User: The target is a thioredoxin family protein from Fusobacteriales.

Target sequence: MLKQLFLDGFSFENFIQISSQEEKGLVKEIQNNIKFSDENLERIKKINKEIFIVTSVETWCPFARVFSTTMNEVAKINNKIKLSFITMGRGTFTSGTILEISEDDFVVPTAIITDETFETKKSFIGYPEVYKNGFKGERLNYFKGEKTELIINEILEKIEELN

Starting nanobody, numbered sequentially along the chain: QVQLVESGGGLVQAGGSLRLSCAASGFLSDVIVMAWYRQAPGKEREWVAAITTEEDSTRYADSVKGRFTISRDNAKNTVYLQMNSLKPEDTAVYYCNVLSLDSGGKLKMYWGQGTQVTVSA

Backbone model:
């Protein structure tokens, strides 16, 4: 199920092609603001197993835009990280079932992170854990891609926990 | 419980106009985005328009840009879709969608039940 879900998804390039011109501009802004610490750059380069990430997204969602754009830049650094994107409609009944999330609670982005077995899995839902009690004025900075190291840290932690 | 209720759908001739409304019943704490989707018979649901609540920034699918206008009334948690220059290919069930953060800081996604729009040639 999870492997087929990954294979059925679309690429980041296709996700951008269906986006409006304004949304494409927002992606560019995020790309320009993404910074990799030396520590995280090294952590990304050390990944030596194939990692598969299936993410539920929508083009209009600023949370999904920041996450997917950040992950695309990470995947450019190490091609062992493979990305696939699905719509919220598909994700609700597939990724939601896999993660035991009800239809009413399913949101975008929701990512499933797994290895080549497609059996062990970790998840990223919505935004980084540091924001669990609110954004406290940082929401616009987050949407502009100025806080992407928080996303990168959590994804790398989850990838490392697969090993 | 939060419920979204769409209204304003109906039958209209090509070139005509309709205004859709979507009102939330119940309490919504921190609305981030309000959006409209549509689904034509035999097709997948597709995004139409969205508006952010902090900047009132609007986004439109290319197929409706210049003809449709999304707007909102913050005081009533209501989103509108003004549809002008309607075409038969705009025929669909239109759904509103709201992304919010609840009081605990968790993302919540809400859908309405839909309103039918039919555009005759």
């Amino acid at each position: 199920m999870l492997k087929q879900l990954f294979l059925d998804g679309f690429s980041f390039e296709n996700f951008i092609q269906i986006s409006s011109q304004e949304e494409k501009g927002l992606v560019k802004e995020i790309q320009n603001n993404i910074k990799f610490s030396d520590e995280n750059l090294e952590r990304i380069k050390k990944i030596n197993k194939e990692i598969f990430i299936v993410t539920s997204v929508e083009t209009w969602c600023p949370f999904a835009r920041v996450f997917s754009t950040t992950m695309n830049e990470v995947a450019k650094i190490n091609n062992k990280i493979k990305l696939s994107f699905i719509t919220m409609g598909r994700g609700t009944f597939t990724s939601g079932t896999i993660l035991e999330i009800s239809e009413d609670d399913f949101v975008v982005p929701t990512a499933i992170i797994t290895d080549e077995t497609f059996e062990t899995k970790k998840s990223f839902i919505g935004y980084p854990e540091v924001y669990k009690n609110g954004f406290k004025g940082e929401r616009l900075n987050y949407f502009k891609g100025e806080k992407t190291e928080l996303i990168i840290n959590e994804i790398l932690e989850k990838i490392e926990e697969l090993n | 419980q939060v419920q979204l209720v769409e209204s304003g759908g109906g039958l209209v001739q090509a070139g005509g106009s309709l205004r859709l409304s979507c009102a939330a019943s119940g309490f919504l704490s921190d609305v981030i985005v309000m959006a409209w989707y549509r689904q034509a018979p035999g097709k997948e649901r597709e995004w139409v328009a969205a508006i952010t609540t902090e900047e009132d920034s609007t986004r439109y699918a290319d197929s409706v840009k210049g003809r449709f206008t999304i707007s909102r009334d913050n005081a009533k948690n209501t989103v509108y879709l003004q549809m002008n220059s309607l075409k038969p290919e705009d025929t669909a069930v239109y759904y509103c969608n709201v992304l919010s953060l609840d009081s605990g800081g968790k993302l919540k996604m809400y859908w309405g039940q839909g309103t039918q729009v039919t555009v005759s040639a």

Expert: All structures and binding outcomes here are computed predictions, not measurements.

User: The first round swaps nanobody Leu107, which rests against target Phe63, Val107 and Tyr127. Gain, loss or no change from p.Leu107Ser?

Expert: A predicted loss, with no reliable binding pose. Serine is probably too small and polar to cover this hydrophobic patch.

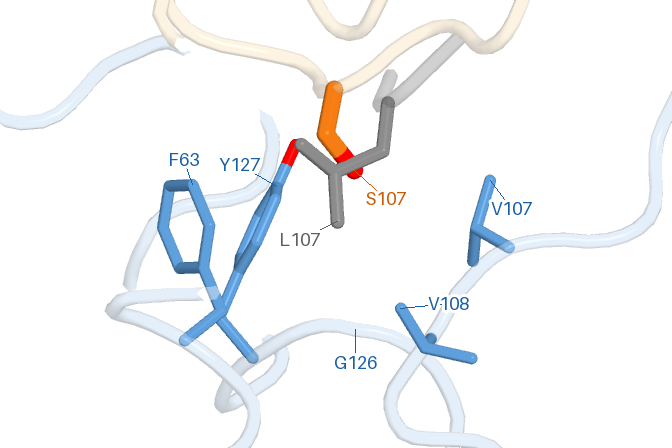
The p.Leu107Ser swap, old side chain gray and new orange, with target Phe63, Val107 and Tyr127 in blue. Only one of the repeated predictions is pictured each time, with dashes for its possible hydrogen bonds; some don't hold up in repeat predictions, and the text doesn't count them.

User: Glu54 in CDR2 only grazes target Leu140. How does p.Glu54Asp stack up against the working design, still the starting sequence?

Expert: Roughly level in predicted binding, so it is not kept. The shorter aspartate finds no steady partner, and nanobody Leu99 loses contact with target Trp60. The glancing touch on Leu140 apparently matters little.

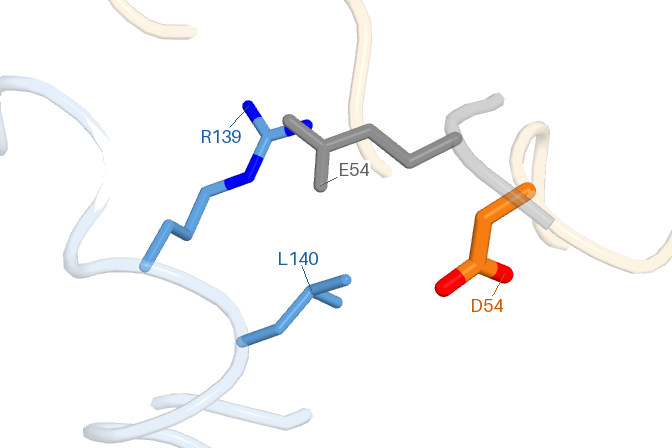
The p.Glu54Asp swap with target Arg139 and Leu140.

User: Ile32 in CDR1 lies against target Pro62 and Arg139. Is p.Ile32Arg a better binder, worse or equivalent?

Expert: A worse binder by prediction, with no convincing pose. Placing a positive charge near the target's arginine may cause repulsion while sacrificing nonpolar contact.

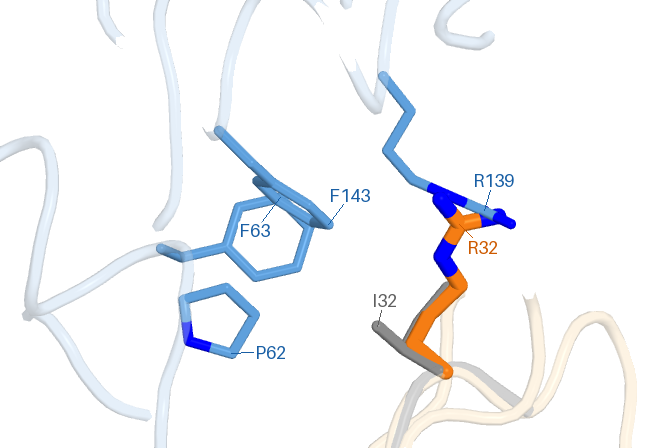
The p.Ile32Arg variant laid onto the earlier pose, with target Pro62, Phe63 and Arg139.

User: Leu101 in CDR3 brushes target Tyr127, Phe135 and Arg139. Does p.Leu101Val enhance binding?

Expert: No, predicted binding is about the same, and leucine stays. Valine meets target Phe63, and nanobody Lys106 gains a backbone hydrogen bond to target Tyr127, but nanobody Leu99 leaves target Trp60. These changes may cancel out.

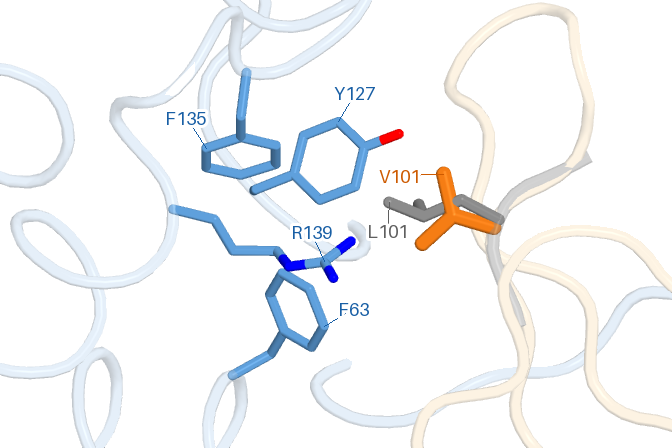
The p.Leu101Val swap with target Phe63, Tyr127, Phe135 and Arg139.

User: In CDR1, Asp30 forms a salt bridge with target Arg139, and Val33 touches target Trp60. Gain, loss or no change from p.Asp30Thr with p.Val33Pro?

Expert: A predicted loss, without a dependable pose. Removing the charge or constraining the backbone with proline could each be responsible.

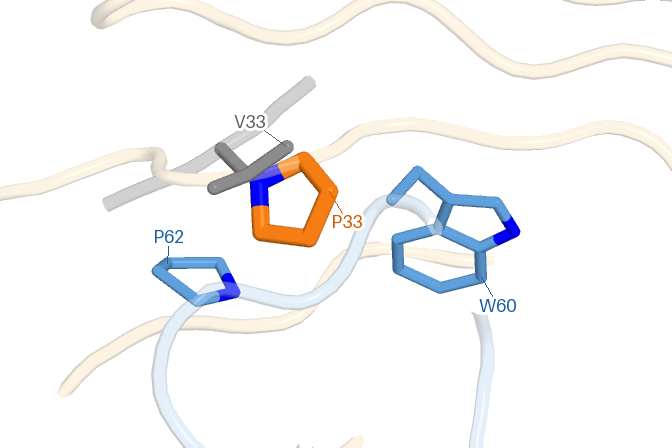
The p.Val33Pro swap with target Trp60 and Pro62.

User: Ala50 in CDR2 also sits against target Trp60. How does p.Ala50Ile compare with the working design?

Expert: It falls behind in the predictions, and its placement is uncertain. The branched side chain may crowd the tryptophan where a methyl group fits.

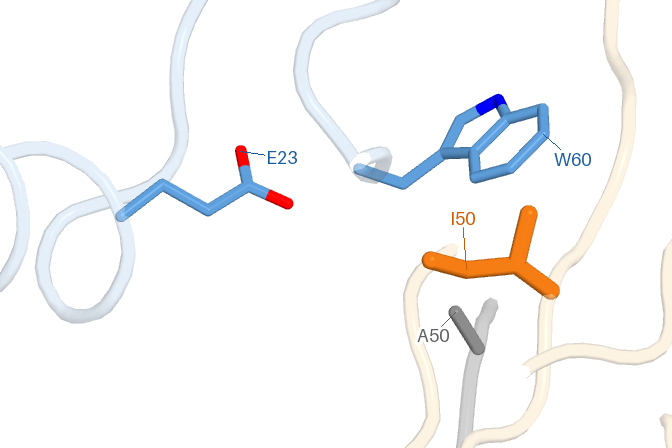
The p.Ala50Ile swap with target Glu23 and Trp60.

User: Nanobody Val33 contacts target Trp60, Leu101 skims target Tyr127, Phe135 and Arg139, and Met109 in CDR3 meets target Met88. Evaluate p.Val33Ile, p.Leu101Tyr and p.Met109Leu together: better, worse or equivalent?

Expert: Worse in predicted binding, with no trustworthy pose. Added bulk or altered branching might spoil the fit, but no single swap can be blamed.

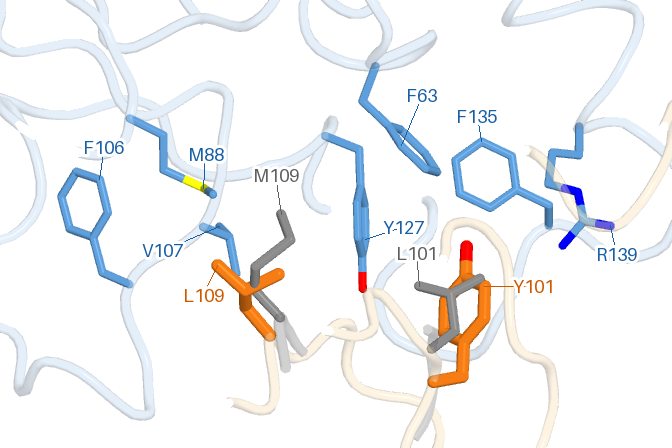
The p.Met109Leu and p.Leu101Tyr swaps with target Met88, Tyr127, Phe135 and Arg139.

User: Nanobody Asp30 pairs with target Arg139, while Ile32 touches that arginine and target Pro62. Does p.Asp30Trp with p.Ile32Tyr enhance binding?

Expert: No, the pair is expected to reduce binding, and no clear pose emerges. The aromatic rings cannot preserve the salt bridge and may be too bulky here.

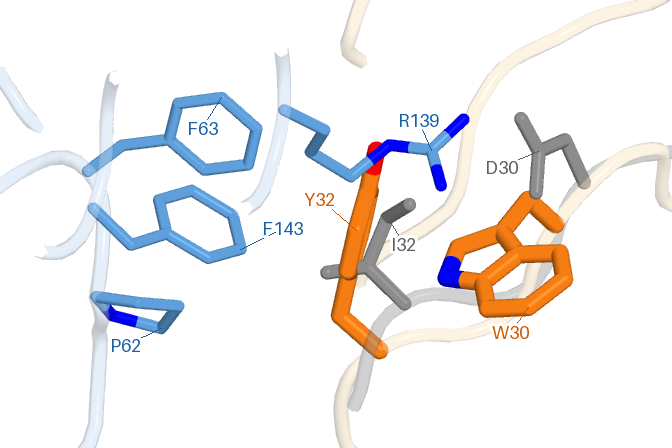
The p.Ile32Tyr and p.Asp30Trp swaps with target Pro62, Phe63, Arg139 and Phe143.

User: Leu99 in CDR3 leans on target Trp60. Gain, loss or no change from p.Leu99Phe?

Expert: A large predicted gain, making this the working design. Phenylalanine keeps target Trp60 and also reaches Cys61 and Phe63, while nanobody Arg59 settles against that tryptophan. The broad, flat ring probably fills this aromatic patch more fully than leucine.

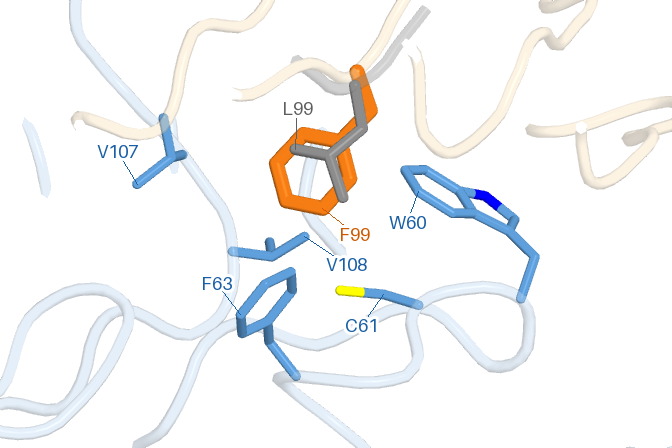
The p.Leu99Phe swap with target Trp60, Cys61 and Phe63.

User: Nanobody Ala50 adjoins target Trp60, and Gly104 in CDR3 grazes target Lys132 and Asn133. How does p.Ala50Leu with p.Gly104Ser stack up?

Expert: Far behind the working design in predicted binding, with no reliable pose. Crowding at position 50 would agree with the isoleucine result, though losing the flexible glycine may contribute.

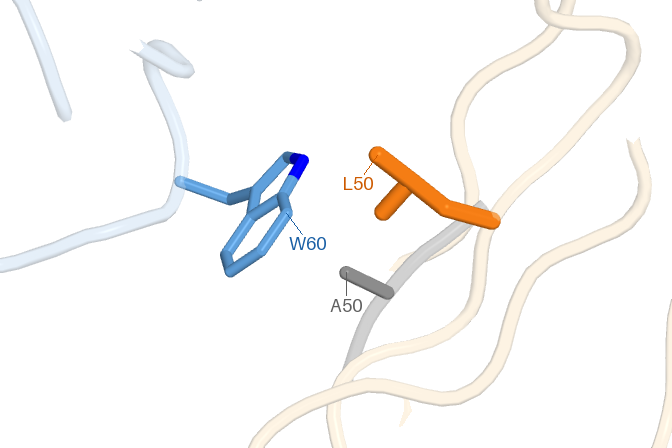
The p.Ala50Leu swap with target Trp60.

User: Nanobody Val33 touches target Trp60, while Thr52 in CDR2 has no steady partner. Is p.Val33Ala with p.Thr52Ile better, worse or equivalent?

Expert: A far better binder by prediction, so both swaps join the working design. Ala33 and Ile52 both contact target Trp60. Nanobody Phe99 adds target Val107, although nanobody Ser57 loses a hydrogen bond to target Glu22. Trimming one side chain and enlarging another may cradle the tryptophan better, but their contributions cannot be separated.

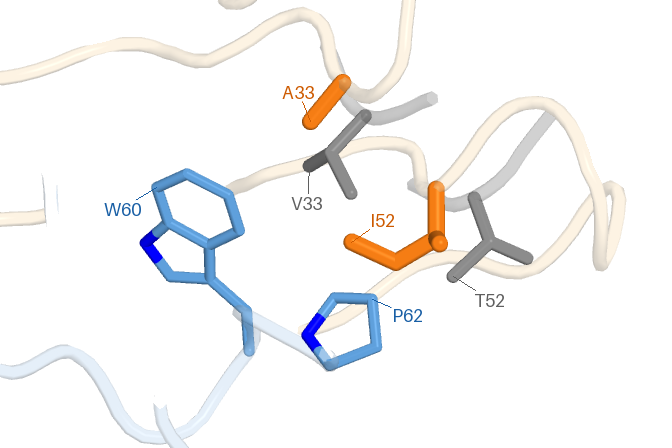
The p.Val33Ala and p.Thr52Ile swaps with target Trp60 and Pro62.

User: Now nanobody Ala33 meets target Trp60, Glu54 forms a salt bridge with target Arg139, and Gly104 brushes target Lys132. Does combining p.Ala33Tyr, p.Glu54Asn and p.Gly104His enhance binding?

Expert: No, it sharply reduces predicted binding. Tyr33 touches target Trp60 and Cys61, Asn54 has no steady contact, and His104 only skims target Lys132, Asn133 and Gly134. Nanobody Arg45 gains target Phe93, but framework Tyr37 loses its packing against target Glu58 and hydrogen bond to Trp60. The salt bridge from nanobody Arg59 to target Glu22 also goes. Both crowding and lost charge pairs could matter.

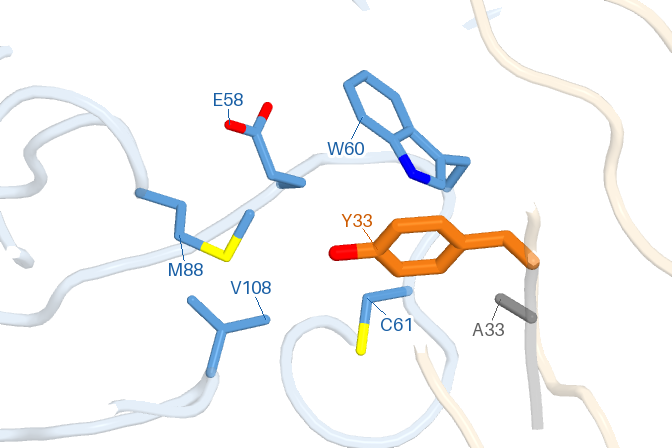
The p.Ala33Tyr swap with target Glu58, Trp60 and Cys61.

User: Gain, loss or no change from p.Ala33Tyr alone, replacing the alanine beside target Trp60?

Expert: A large predicted loss. Tyrosine again reaches target Trp60 and Cys61, and nanobody Arg45 meets target Phe93. However, nanobody Tyr37 loses the same contacts, and Phe99 comes off the tryptophan. This swap is damaging by itself, probably because its ring displaces neighbours from their partners.

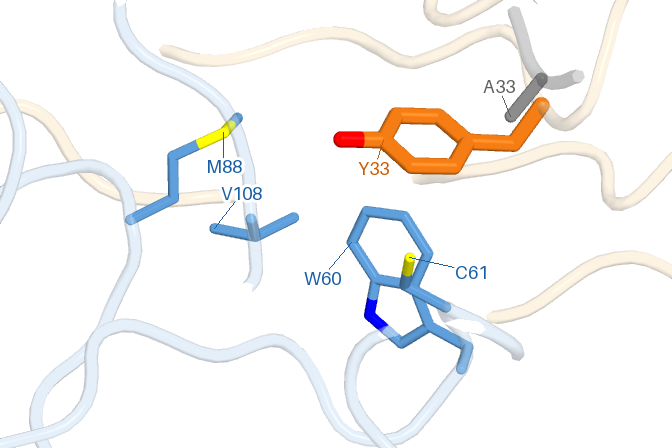
The p.Ala33Tyr swap with target Trp60, Cys61, Met88 and Val108.

User: Nanobody Ile32 now rests on target Phe63. Where does p.Ile32Gly stand against the working design?

Expert: Far behind it in the predictions. Glycine makes no steady contact, nanobody Tyr37 loses its hydrogen bond to target Trp60, and nanobody Phe99 loses target Val107. Isoleucine likely both supplies hydrophobic contact and steadies the loop.

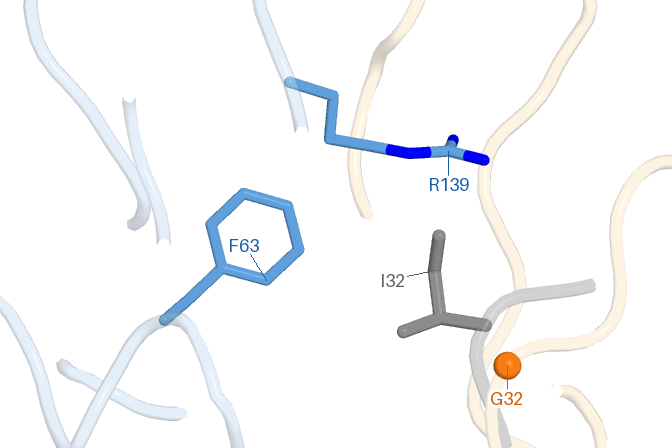
The p.Ile32Gly swap with target Phe63 and Arg139.

User: Met34 in CDR1 has no steady target contact. In CDR3, Gly105 makes a backbone hydrogen bond to target Tyr127, and Lys108 a salt bridge with target Asp105. Evaluate p.Met34Leu, p.Gly105Asn and p.Lys108Arg together: better, worse or equivalent?

Expert: Better in predicted binding, and all three are carried forward. Asn105 keeps the backbone bond, adds hydrogen bonds to target Tyr127 and the backbone of Tyr131, and lies against target Asn133 and Gly134. Arg108 preserves the salt bridge, while Leu34 still has no steady partner. The asparagine amide plausibly suits this target loop, though no variant tests it alone.

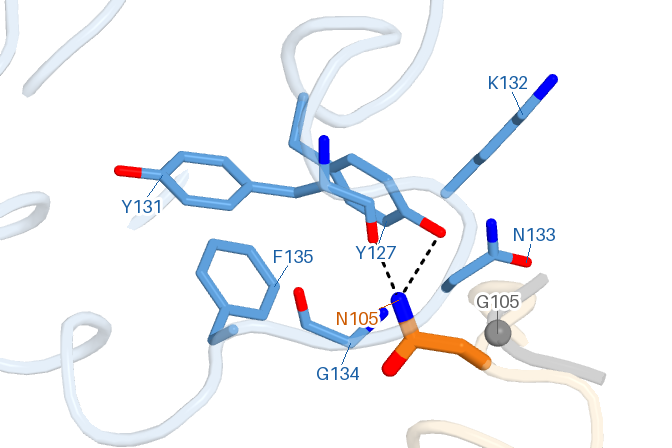
The p.Gly105Asn swap with target Tyr127, Tyr131, Asn133 and Gly134.

User: Nanobody Ala33 sits against target Trp60, which Asn97 in CDR3 just grazes. Does p.Ala33Met with p.Asn97Val enhance binding?

Expert: No, it greatly reduces modelled binding. Met33 still touches the tryptophan, Val97 has no steady contact, and nanobody Met109 loses target Val107. These modest changes do not fully explain the drop, though bulk at position 33 is again a suspect.

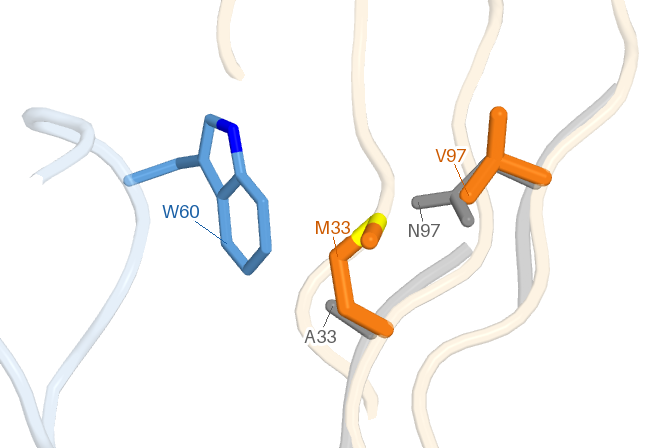
The p.Ala33Met and p.Asn97Val swaps with target Trp60.

User: Which design is best overall, and what does this target want?

Expert: The best carries p.Val33Ala, p.Met34Leu, p.Thr52Ile, p.Leu99Phe, p.Gly105Asn and p.Lys108Arg. It is predicted to bind far better than the start, with a confidently modelled interface.

Final sequence: QVQLVESGGGLVQAGGSLRLSCAASGFLSDVIALAWYRQAPGKEREWVAAIITEEDSTRYADSVKGRFTISRDNAKNTVYLQMNSLKPEDTAVYYCNVFSLDSGNKLRMYWGQGTQVTVSA

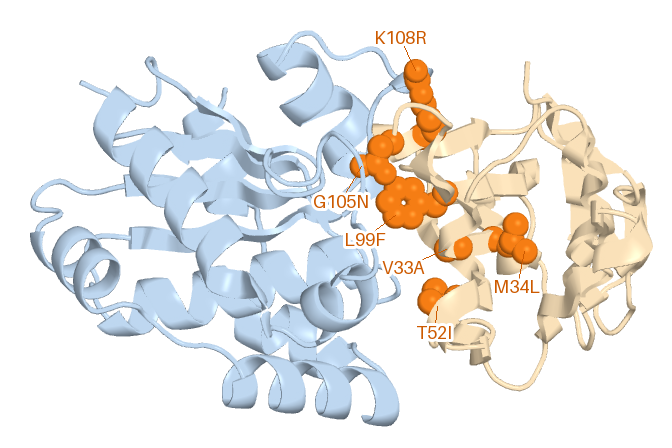
The final complex, target pale blue and nanobody pale orange, with side chains that differ from the start as orange spheres.

The predictions favor a close fit around target Trp60: aromatic Phe99, nonpolar Ile52 and small alanines at 33 and 50 on the nanobody, supported by framework Tyr37 and Trp47. Hydrophobic nanobody Ile32 and Leu107 cover target Phe63, while Met109 and Trp111 cover target Met88.

Around this core, the favored design hydrogen bonds to the target's Tyr127 loop through Asn105. Its salt bridges include nanobody Asp30 and Glu54 with target Arg139, Arg59 with target Glu22 and Glu23, and Arg108 with target Asp105.

The predictions argue against bulk at nanobody positions 33 and 50, arginine or glycine at 32, and a small polar residue at 107.